Designing a minibinder against muconolactone D-isomerase

Our target is muconolactone D-isomerase, with this sequence: MKILAIEHDPPNVTEDQFTKPLLVEEAQRAWELYQAGIIRELYFRADRYEAVLVLECADVDEARSVLETLPLMREKLIGFELIPLVAYPGFARLFAPEATAIPSETGAQ

We start from this 90-residue minibinder: SEAVRRVVIELIKQGRLEDAAIYHVKHKGKEGLRELVELMKKYAPKEAAIFKKKFSPKHPKNRAILKQRAEDEYGAGKEDLDELFELMQQ

A model of the two together, with the target as the first chain:
């Protein structure tokens, strides 16, 4: 399933806790998860360095366990809100028995 | 120096204020930081407001990341960024 992960930063962290070795380890782990297809999309917000991730996991518990492997999560310097996603159901309305079929060049309905 | 200033202004005009900041401190250190702030406000006022908020003391992670970028990309300038952050908050 797709799960949206939105970073929230905890209070009372200090700038010196974000060391180069820790940030390198964070980038390395994020890279591994991206190559494994667990992180499908990875962004920062444009207005702050807070991550927005699209995850591919079985459920929220797996997503949480995966995110805990991130060094900044392990050190409790960041947190995430996890939002499980479902498919948008509205397009089915376009293909109800009374609806107009969508044309295509191949004749598909 | 004049070539550096032209690159900085071009980056600012593109809204790339973080890139402009680390490029400036790489080549000029603390020199001309007040002018840098004025150029940001002149050519990219909306982006300058975002920069001010993003690098306020309330966001230590943001400050740390930009400093680490300066160190990674140029090997210098992270202490000079503290002065820029202070000038932006005034």
């Amino acid at each position: 399933m797709k799960i949206l992960a939105i970073e929230h930063d905890p209070p009372n962290v200090t700038e010196d806790q974000f060391t180069k070795p820790l940030l390198v380890e964070e980038a390395q782990r994020a890279w591994e998860l991206y190559q494994a297809g667990i992180i499908r999309e990875l962004y920062f917000r444009a207005d702050r360095y807070e991550a927005v991730l699209v995850l591919e996991c079985a459920d929220v518990d797996e997503a949480r366990s995966v995110l805990e492997t991130l060094p900044l999560m392990r050190e409790k310097l960041i947190g995430f809100e996890l939002i499980p996603l479902v498919a948008y159901p509205g397009f089915a309305r376009l293909f109800a028995p009374e609806a107009t079929a969508i044309p295509s060049e191949t004749g598909a309905q | 120096s004049e070539a550096v200033r032209r690159v900085v202004i071009e980056l600012i005009k593109q809204g790339r204020l973080e890139d402009a900041a680390i490029y400036h401190v790489k080549h000029k250190g603390k020199e001309g930081l007040r002018e840098l702030v004025e150029l940001m406000k002149k050519y990219a006022p909306k982006e300058a407001a975002i920069f001010k908020k993003k690098f306020s003391p309330k966001h230590p992670k943001n400050r740390a990341i930009l400093k680490q970028r300066a160190e990674d990309e140029y090997g210098a300038g992270k202490e000079d960024l503290d002065e820029l952050f202070e000038l932006m908050q005034q």

All the structures and binding effects that follow come from computer prediction, and none from a laboratory test.

We begin with two substitutions in the binder, Asn62Ser and Ala76Ile, and the prediction marks the pair as strongly affinity-enhancing. In the binder's fifth helix, Asn62 lies against the target's Arg48 and Tyr49 and hydrogen-bonds to the Tyr49 backbone. Serine keeps that bond and lets go of Arg48, which the binder's His59 now touches. The binder's Lys54 also gains a hydrogen bond to the backbone of target Ala46. Perhaps the smaller residue lets its neighbors settle closer. Position 76, in a loop, has no lasting target contact, but we cannot separate the two effects. Both substitutions carry forward.

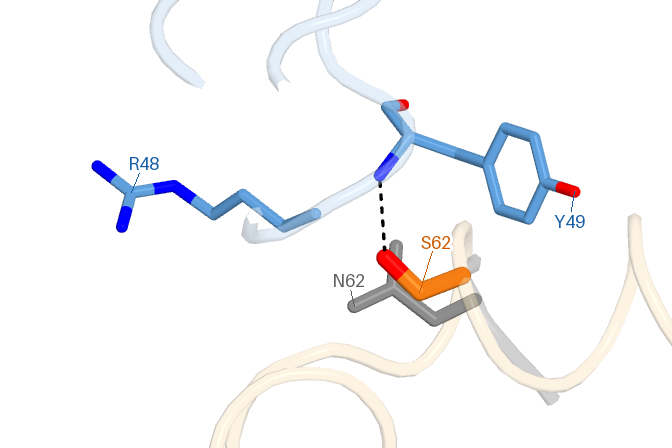
Asn62Ser beside target Arg48 and Tyr49, with the old side chain in gray, the new one in orange and target residues in blue. In every panel, a dashed line is a polar contact in that particular model; a bond that most other predictions lack is treated as absent in the text.

Next come Ile50Val and Lys61Leu, and here's the deal: this variant is predicted to bind far worse than the best design so far. Valine still touches the target's Asp47, as isoleucine did. Lys61, in the fifth helix, lies along target Phe18 and Ile78, forms a salt bridge with Glu7 and hydrogen-bonds to the Tyr49 backbone. Leucine reaches Phe18 and Leu72 but can make neither polar interaction, which probably explains the loss. We keep neither change.

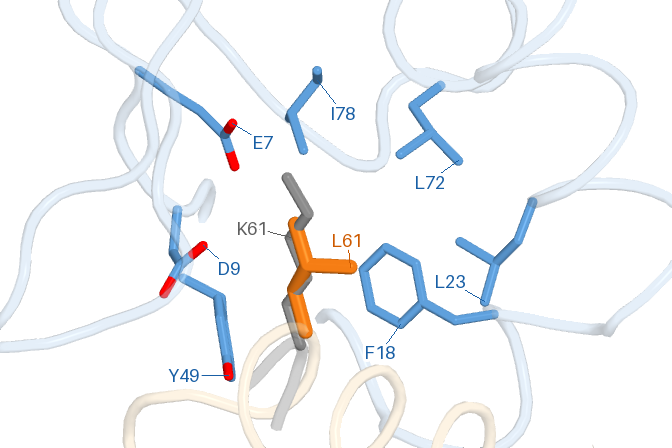
Lys61Leu, with target residues including Glu7, Phe18, Tyr49, Leu72 and Ile78.

With Arg63Glu and Ala64Gly, the binder appears in the model to hold the target much less tightly. Both positions are in the fifth helix. Arg63 rests against the target's Glu15, so a glutamate there brings negative charges together. Ala64 meets target Phe18, which glycine only grazes, and glycine also tends to destabilize helices. The binder's Lys54 and Lys61 lose their hydrogen bonds to the target backbone too. Either substitution could be responsible, and both are dropped.

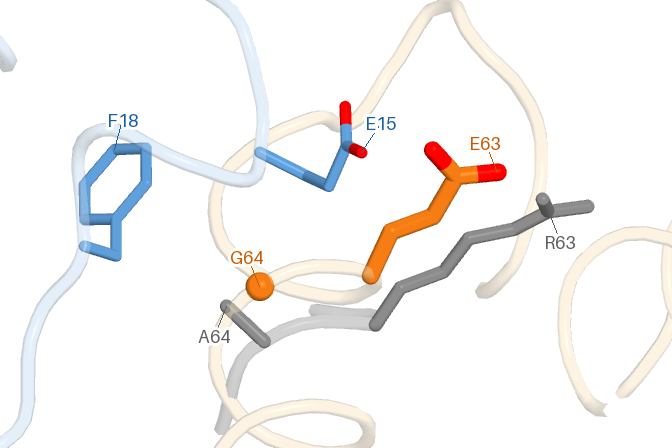
Arg63Glu and Ala64Gly with target Glu15 and Phe18.

Now we build Lys53Glu and His59Tyr into the best design so far, and the variant is predicted to be the stronger binder. Position 53, in the fourth helix, stays off the target. In the loop that follows, histidine simply touches the target's Arg48, whereas tyrosine both touches it and hydrogen-bonds to it. An aromatic ring with a hydroxyl suits arginine well, so this is the likelier source of the gain, though the pair is not separated. We carry both forward.

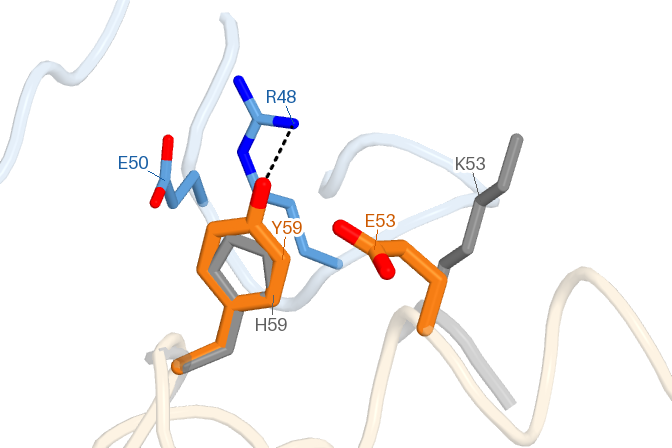
Lys53Glu and His59Tyr, with target Arg48 and Glu50.

Glu18Ala with Lys54Arg, set against the best design so far, has far weaker predicted binding. From the binder's second helix, Glu18 touches and hydrogen-bonds to the target's Tyr49, and alanine does neither. In the fourth helix, Arg54 keeps the lysine's contacts with target Ala46, Asp47 and Arg48 but also loses Tyr49. Exposing that tyrosine from two sides plausibly does the damage, and we set the pair aside.

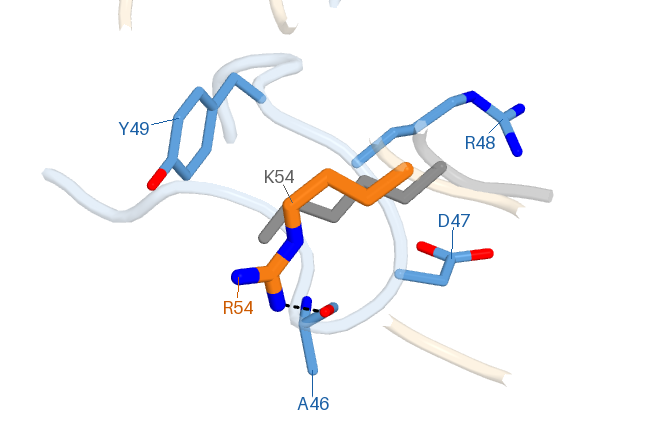
Lys54Arg with target Ala46, Asp47, Arg48 and Tyr49.

Put simply, Ile65Met and Asp72Lys are expected to make the binder stick less tightly. Both sit in the fifth helix. Methionine preserves the isoleucine's contacts with target Phe44 and Tyr49 and adds Leu23. Asp72, however, forms a salt bridge with the target's Lys20, and reversing its charge removes that. The lost bridge is the more obvious suspect, although the flexible methionine could cost something too. Neither stays.

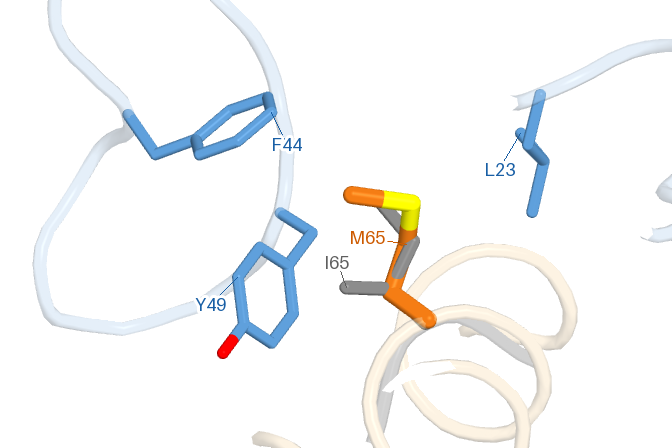
Ile65Met with target Leu23, Phe44 and Tyr49.

Our next step, Met88Leu, is classed as roughly neutral for predicted affinity. This is a conservative exchange in the binder's sixth helix, and neither side chain engages the target. Elsewhere the binder's Lys61 slips away from target Ile78, at no evident cost. We keep methionine.

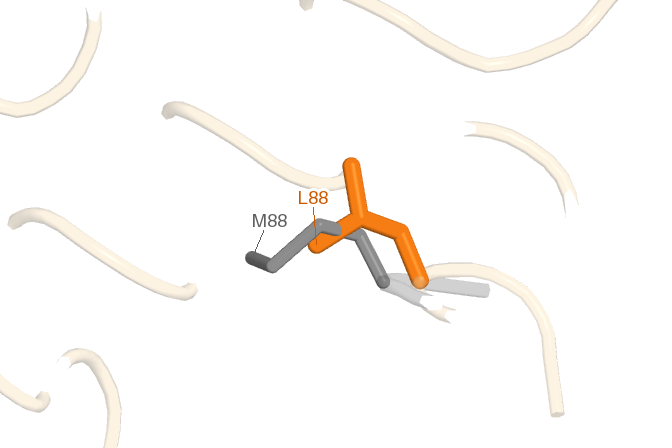
Met88Leu, with no target residue close enough to draw.

So here's the story with Val37Ile: it is predicted to bind about the same. The position is in the binder's third helix and has no persistent contact with the target, with or without the extra carbon. Valine remains.

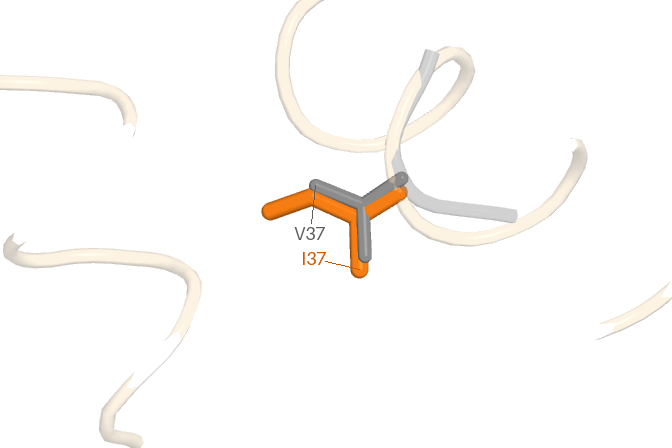
Val37Ile, with no target residue near enough to show.

With Lys61Val, the binder is computed to bind far less tightly. Valine touches only the target's Phe18, giving up the Glu7 salt bridge, the hydrogen bond to the Tyr49 backbone and the contact with Ile78. Because this substitution comes alone, we can pin the loss on position 61. Together with the leucine variant, it suggests that a hydrophobic side chain cannot replace lysine's reach and charged tip. Lysine stays.

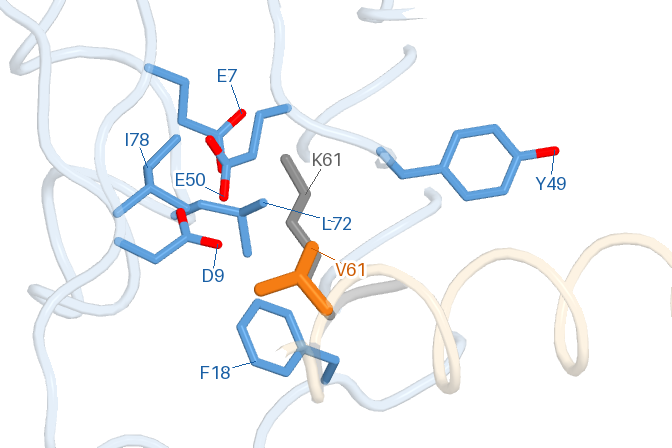
Lys61Val, with target residues including Glu7, Phe18, Tyr49 and Ile78.

We then make Ile50Arg from the best design so far, and its predicted binding is neither clearly stronger nor weaker. Ile50, in the fourth helix, touches the target's Asp47. You might expect arginine to form a salt bridge there, but it makes no stable target contact at all. The isoleucine's contact therefore seems dispensable, which points further toward Lys61Leu as the trouble in the earlier pair. We retain Ile50.

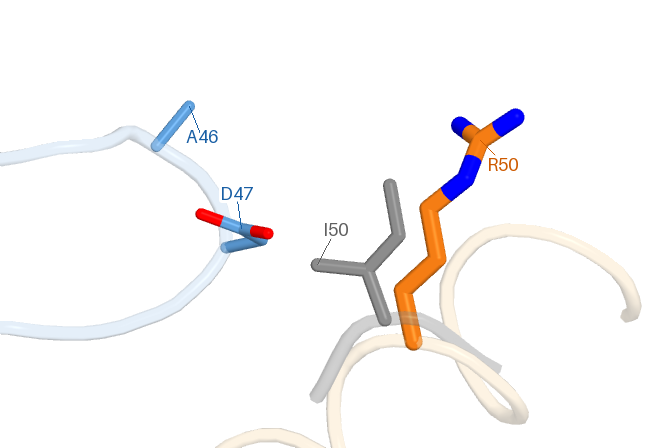
Ile50Arg with target Ala46 and Asp47.

Compare Pro60Ala with the best design so far, and the two are about equivalent in predicted binding. At the start of the fifth helix, alanine meets the same target residues as proline: Val13, Thr14 and Glu15. The binder's Arg63 gains a salt bridge to Glu15, without a net benefit. The proline ring appears unnecessary, but with nothing gained we keep it.

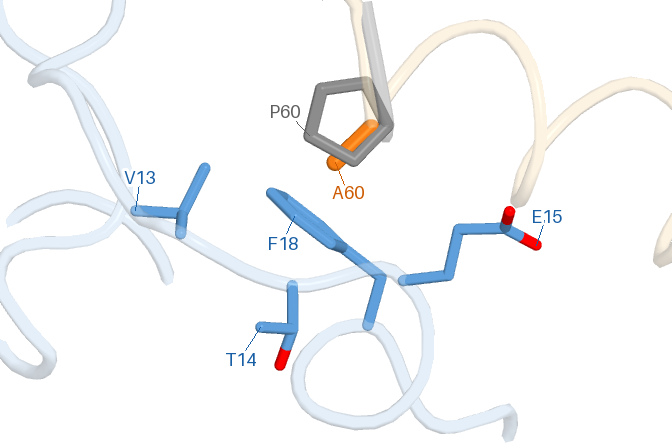
Pro60Ala with target Val13, Thr14, Glu15 and Phe18.

In short, Lys54Met and Leu66Ile together are predicted to loosen the binder's grip greatly. Methionine loses the lysine's hydrogen bond to the target's Ala46 backbone and its contact with Arg48, although a bond between backbones forms with Asp47. Ile66, in the fifth helix, rests more fully against target Tyr49 than leucine did. Meanwhile the binder's Glu18 and Phe55 stop packing against that tyrosine, and Lys61 loses its bond to the Tyr49 backbone. The new contacts seem a poor trade for this disruption, and both substitutions are discarded.

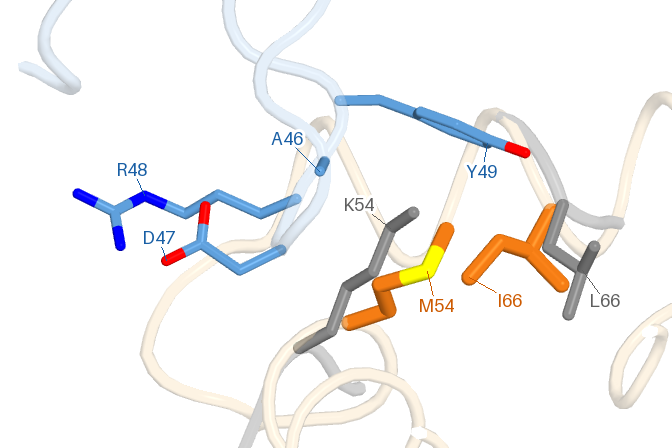
Lys54Met and Leu66Ile with target Ala46, Asp47, Arg48 and Tyr49.

For Tyr59Glu with Lys67His, the computed verdict is strongly affinity-reducing. Glutamate might look like a partner for the target's Arg48, but it loses the tyrosine's hold on that residue and sits near the target's acidic Asp9 and Glu50. In the fifth helix, His67 replaces a salt bridge to target Glu15 with a hydrogen bond. The binder's Ser62 also detaches from target Tyr49. Both changes make the binder more negative beside acidic residues, which may explain the result. Neither is kept.

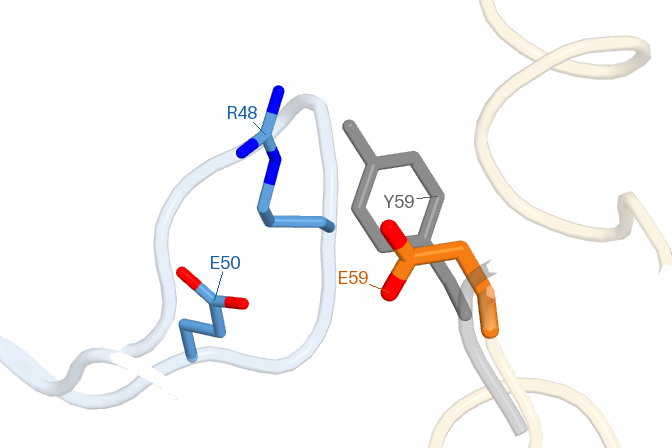
Tyr59Glu with target Arg48 and Glu50.

Lys54Arg returns, now with Pro60Val, and here's how it goes: the variant is predicted to bind worse. Val60 keeps the proline's contacts. This time Arg54 keeps all of the lysine's and adds hydrogen bonds with target Asp47 and Tyr49, while binder Ile50 loses Asp47 and Lys61 loses target Ile78. The contacts do not readily explain the decline. Alanine is tolerated at position 60, but branched valine may not be, so we cannot blame arginine alone. We drop both.

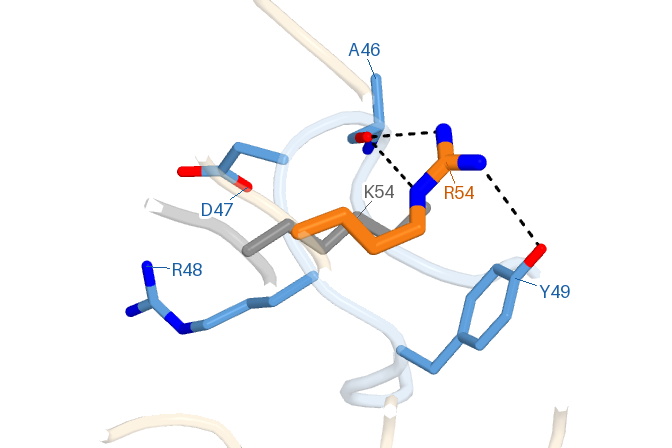
Lys54Arg beside target Ala46, Asp47, Arg48 and Tyr49.

With Ala64Val, the modelled binder appears to bind about as tightly as before. Valine keeps the target's Phe18 and also reaches Glu15, and binder Arg63 gains a salt bridge to Glu15. In exchange, binder Lys61, Lys67 and Gln68 lose some packing against target Glu7, Glu15 and Leu23, respectively. There seems to be room for a slightly larger side chain, but no reward, so alanine stays.

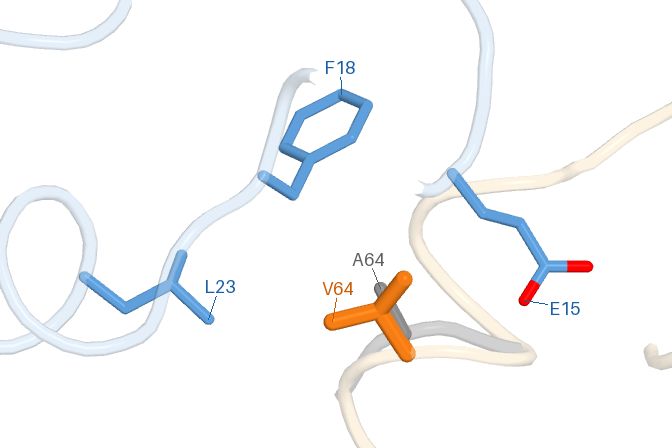
Ala64Val with target Glu15, Phe18 and Leu23.

Ile22Leu is built from the best design so far, and the prediction makes it the stronger binder of the two. Neither residue makes a sustained target contact from this site in the second helix, so the interface offers no explanation. Leucine favors helices more than isoleucine does and might steady the helix carrying the binder's Glu18, but that is conjecture. We carry Leu22 forward.

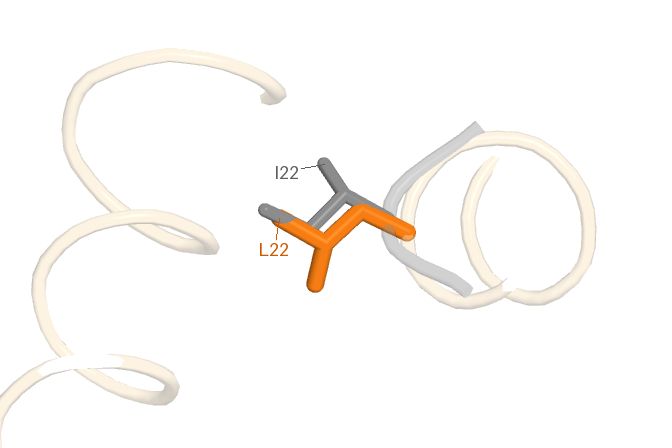
Ile22Leu, with no target residue close enough to draw.

Lys61Glu versus the best design so far comes out far weaker in predicted binding. The model cannot place this variant on the target with confidence, so we have no new contacts to read. In the earlier arrangement, a negative charge would replace the lysine that pairs with the target's Glu7, making repulsion a reasonable inference. Lysine stays again.

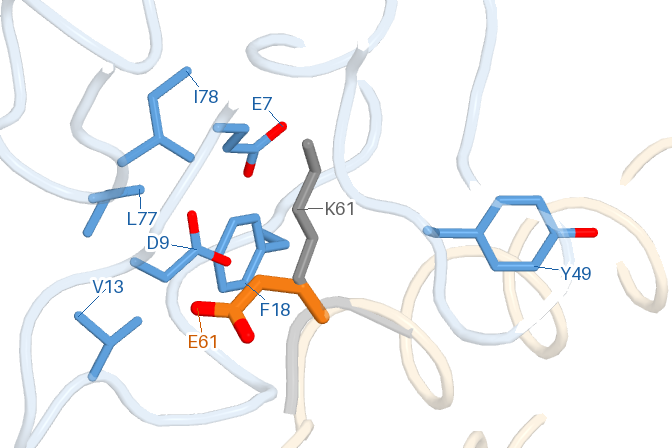
Lys61Glu laid onto the earlier design's pose, with target residues including Glu7, Asp9, Phe18 and Tyr49.

Put simply, Ala21Val is expected to leave the binder sticking much as before. Like its neighbor Leu22, it sits in the second helix without a lasting target contact, but here the change brings no benefit. We keep alanine.

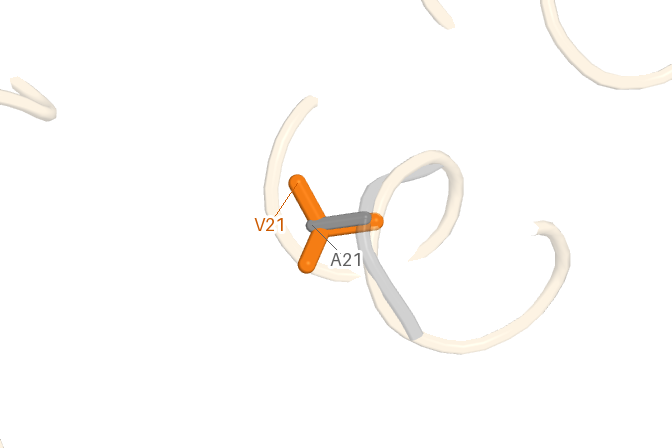
Ala21Val, with no target residue near enough to show.

The overall best design carries Ile22Leu, Lys53Glu, His59Tyr, Asn62Ser and Ala76Ile. It has a confidently modelled interface and is predicted to bind far better than our starting point. Here is its sequence: SEAVRRVVIELIKQGRLEDAALYHVKHKGKEGLRELVELMKKYAPKEAAIFKEKFSPKYPKSRAILKQRAEDEYGIGKEDLDELFELMQQ

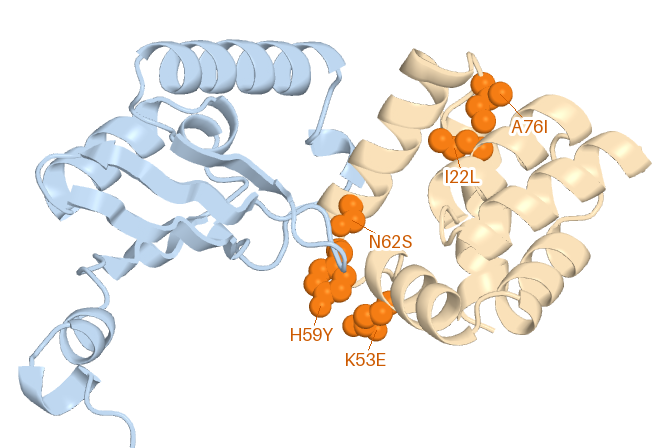
The final complex, with the target in pale blue, the binder in pale orange and side chains that differ from the start as orange spheres.

So what does this target want? Most clearly, the predictions favor lysine at binder position 61, long enough to lie along target Phe18 and positively charged to pair with Glu7. They also favor surrounding the target's Tyr49, with binder Glu18 hydrogen-bonding to it, Lys54, Phe55 and Ile65 fitting against it, and Lys61 and a small polar Ser62 bonding to its backbone. Tyrosine at position 59 appears to suit target Arg48. Along the fifth helix, they favor matched charges, with Arg63 and Lys67 near target Glu15 and Asp72 opposite target Lys20, plus a small nonpolar side chain at position 64 against Phe18. Apart from Lys61, these preferences rest largely on paired substitutions or modelled contacts, so hold them more loosely.

Positions 50 and 60 tolerate some change, and Leu22 shows that a residue off the interface can improve predicted binding. The predictions argue against hydrophobic or acidic replacements for Lys61 and, less directly, against acids at 59 or 63, glycine at 64, a positive charge at 72, replacing Lys54, and stripping contacts from the target's Tyr49.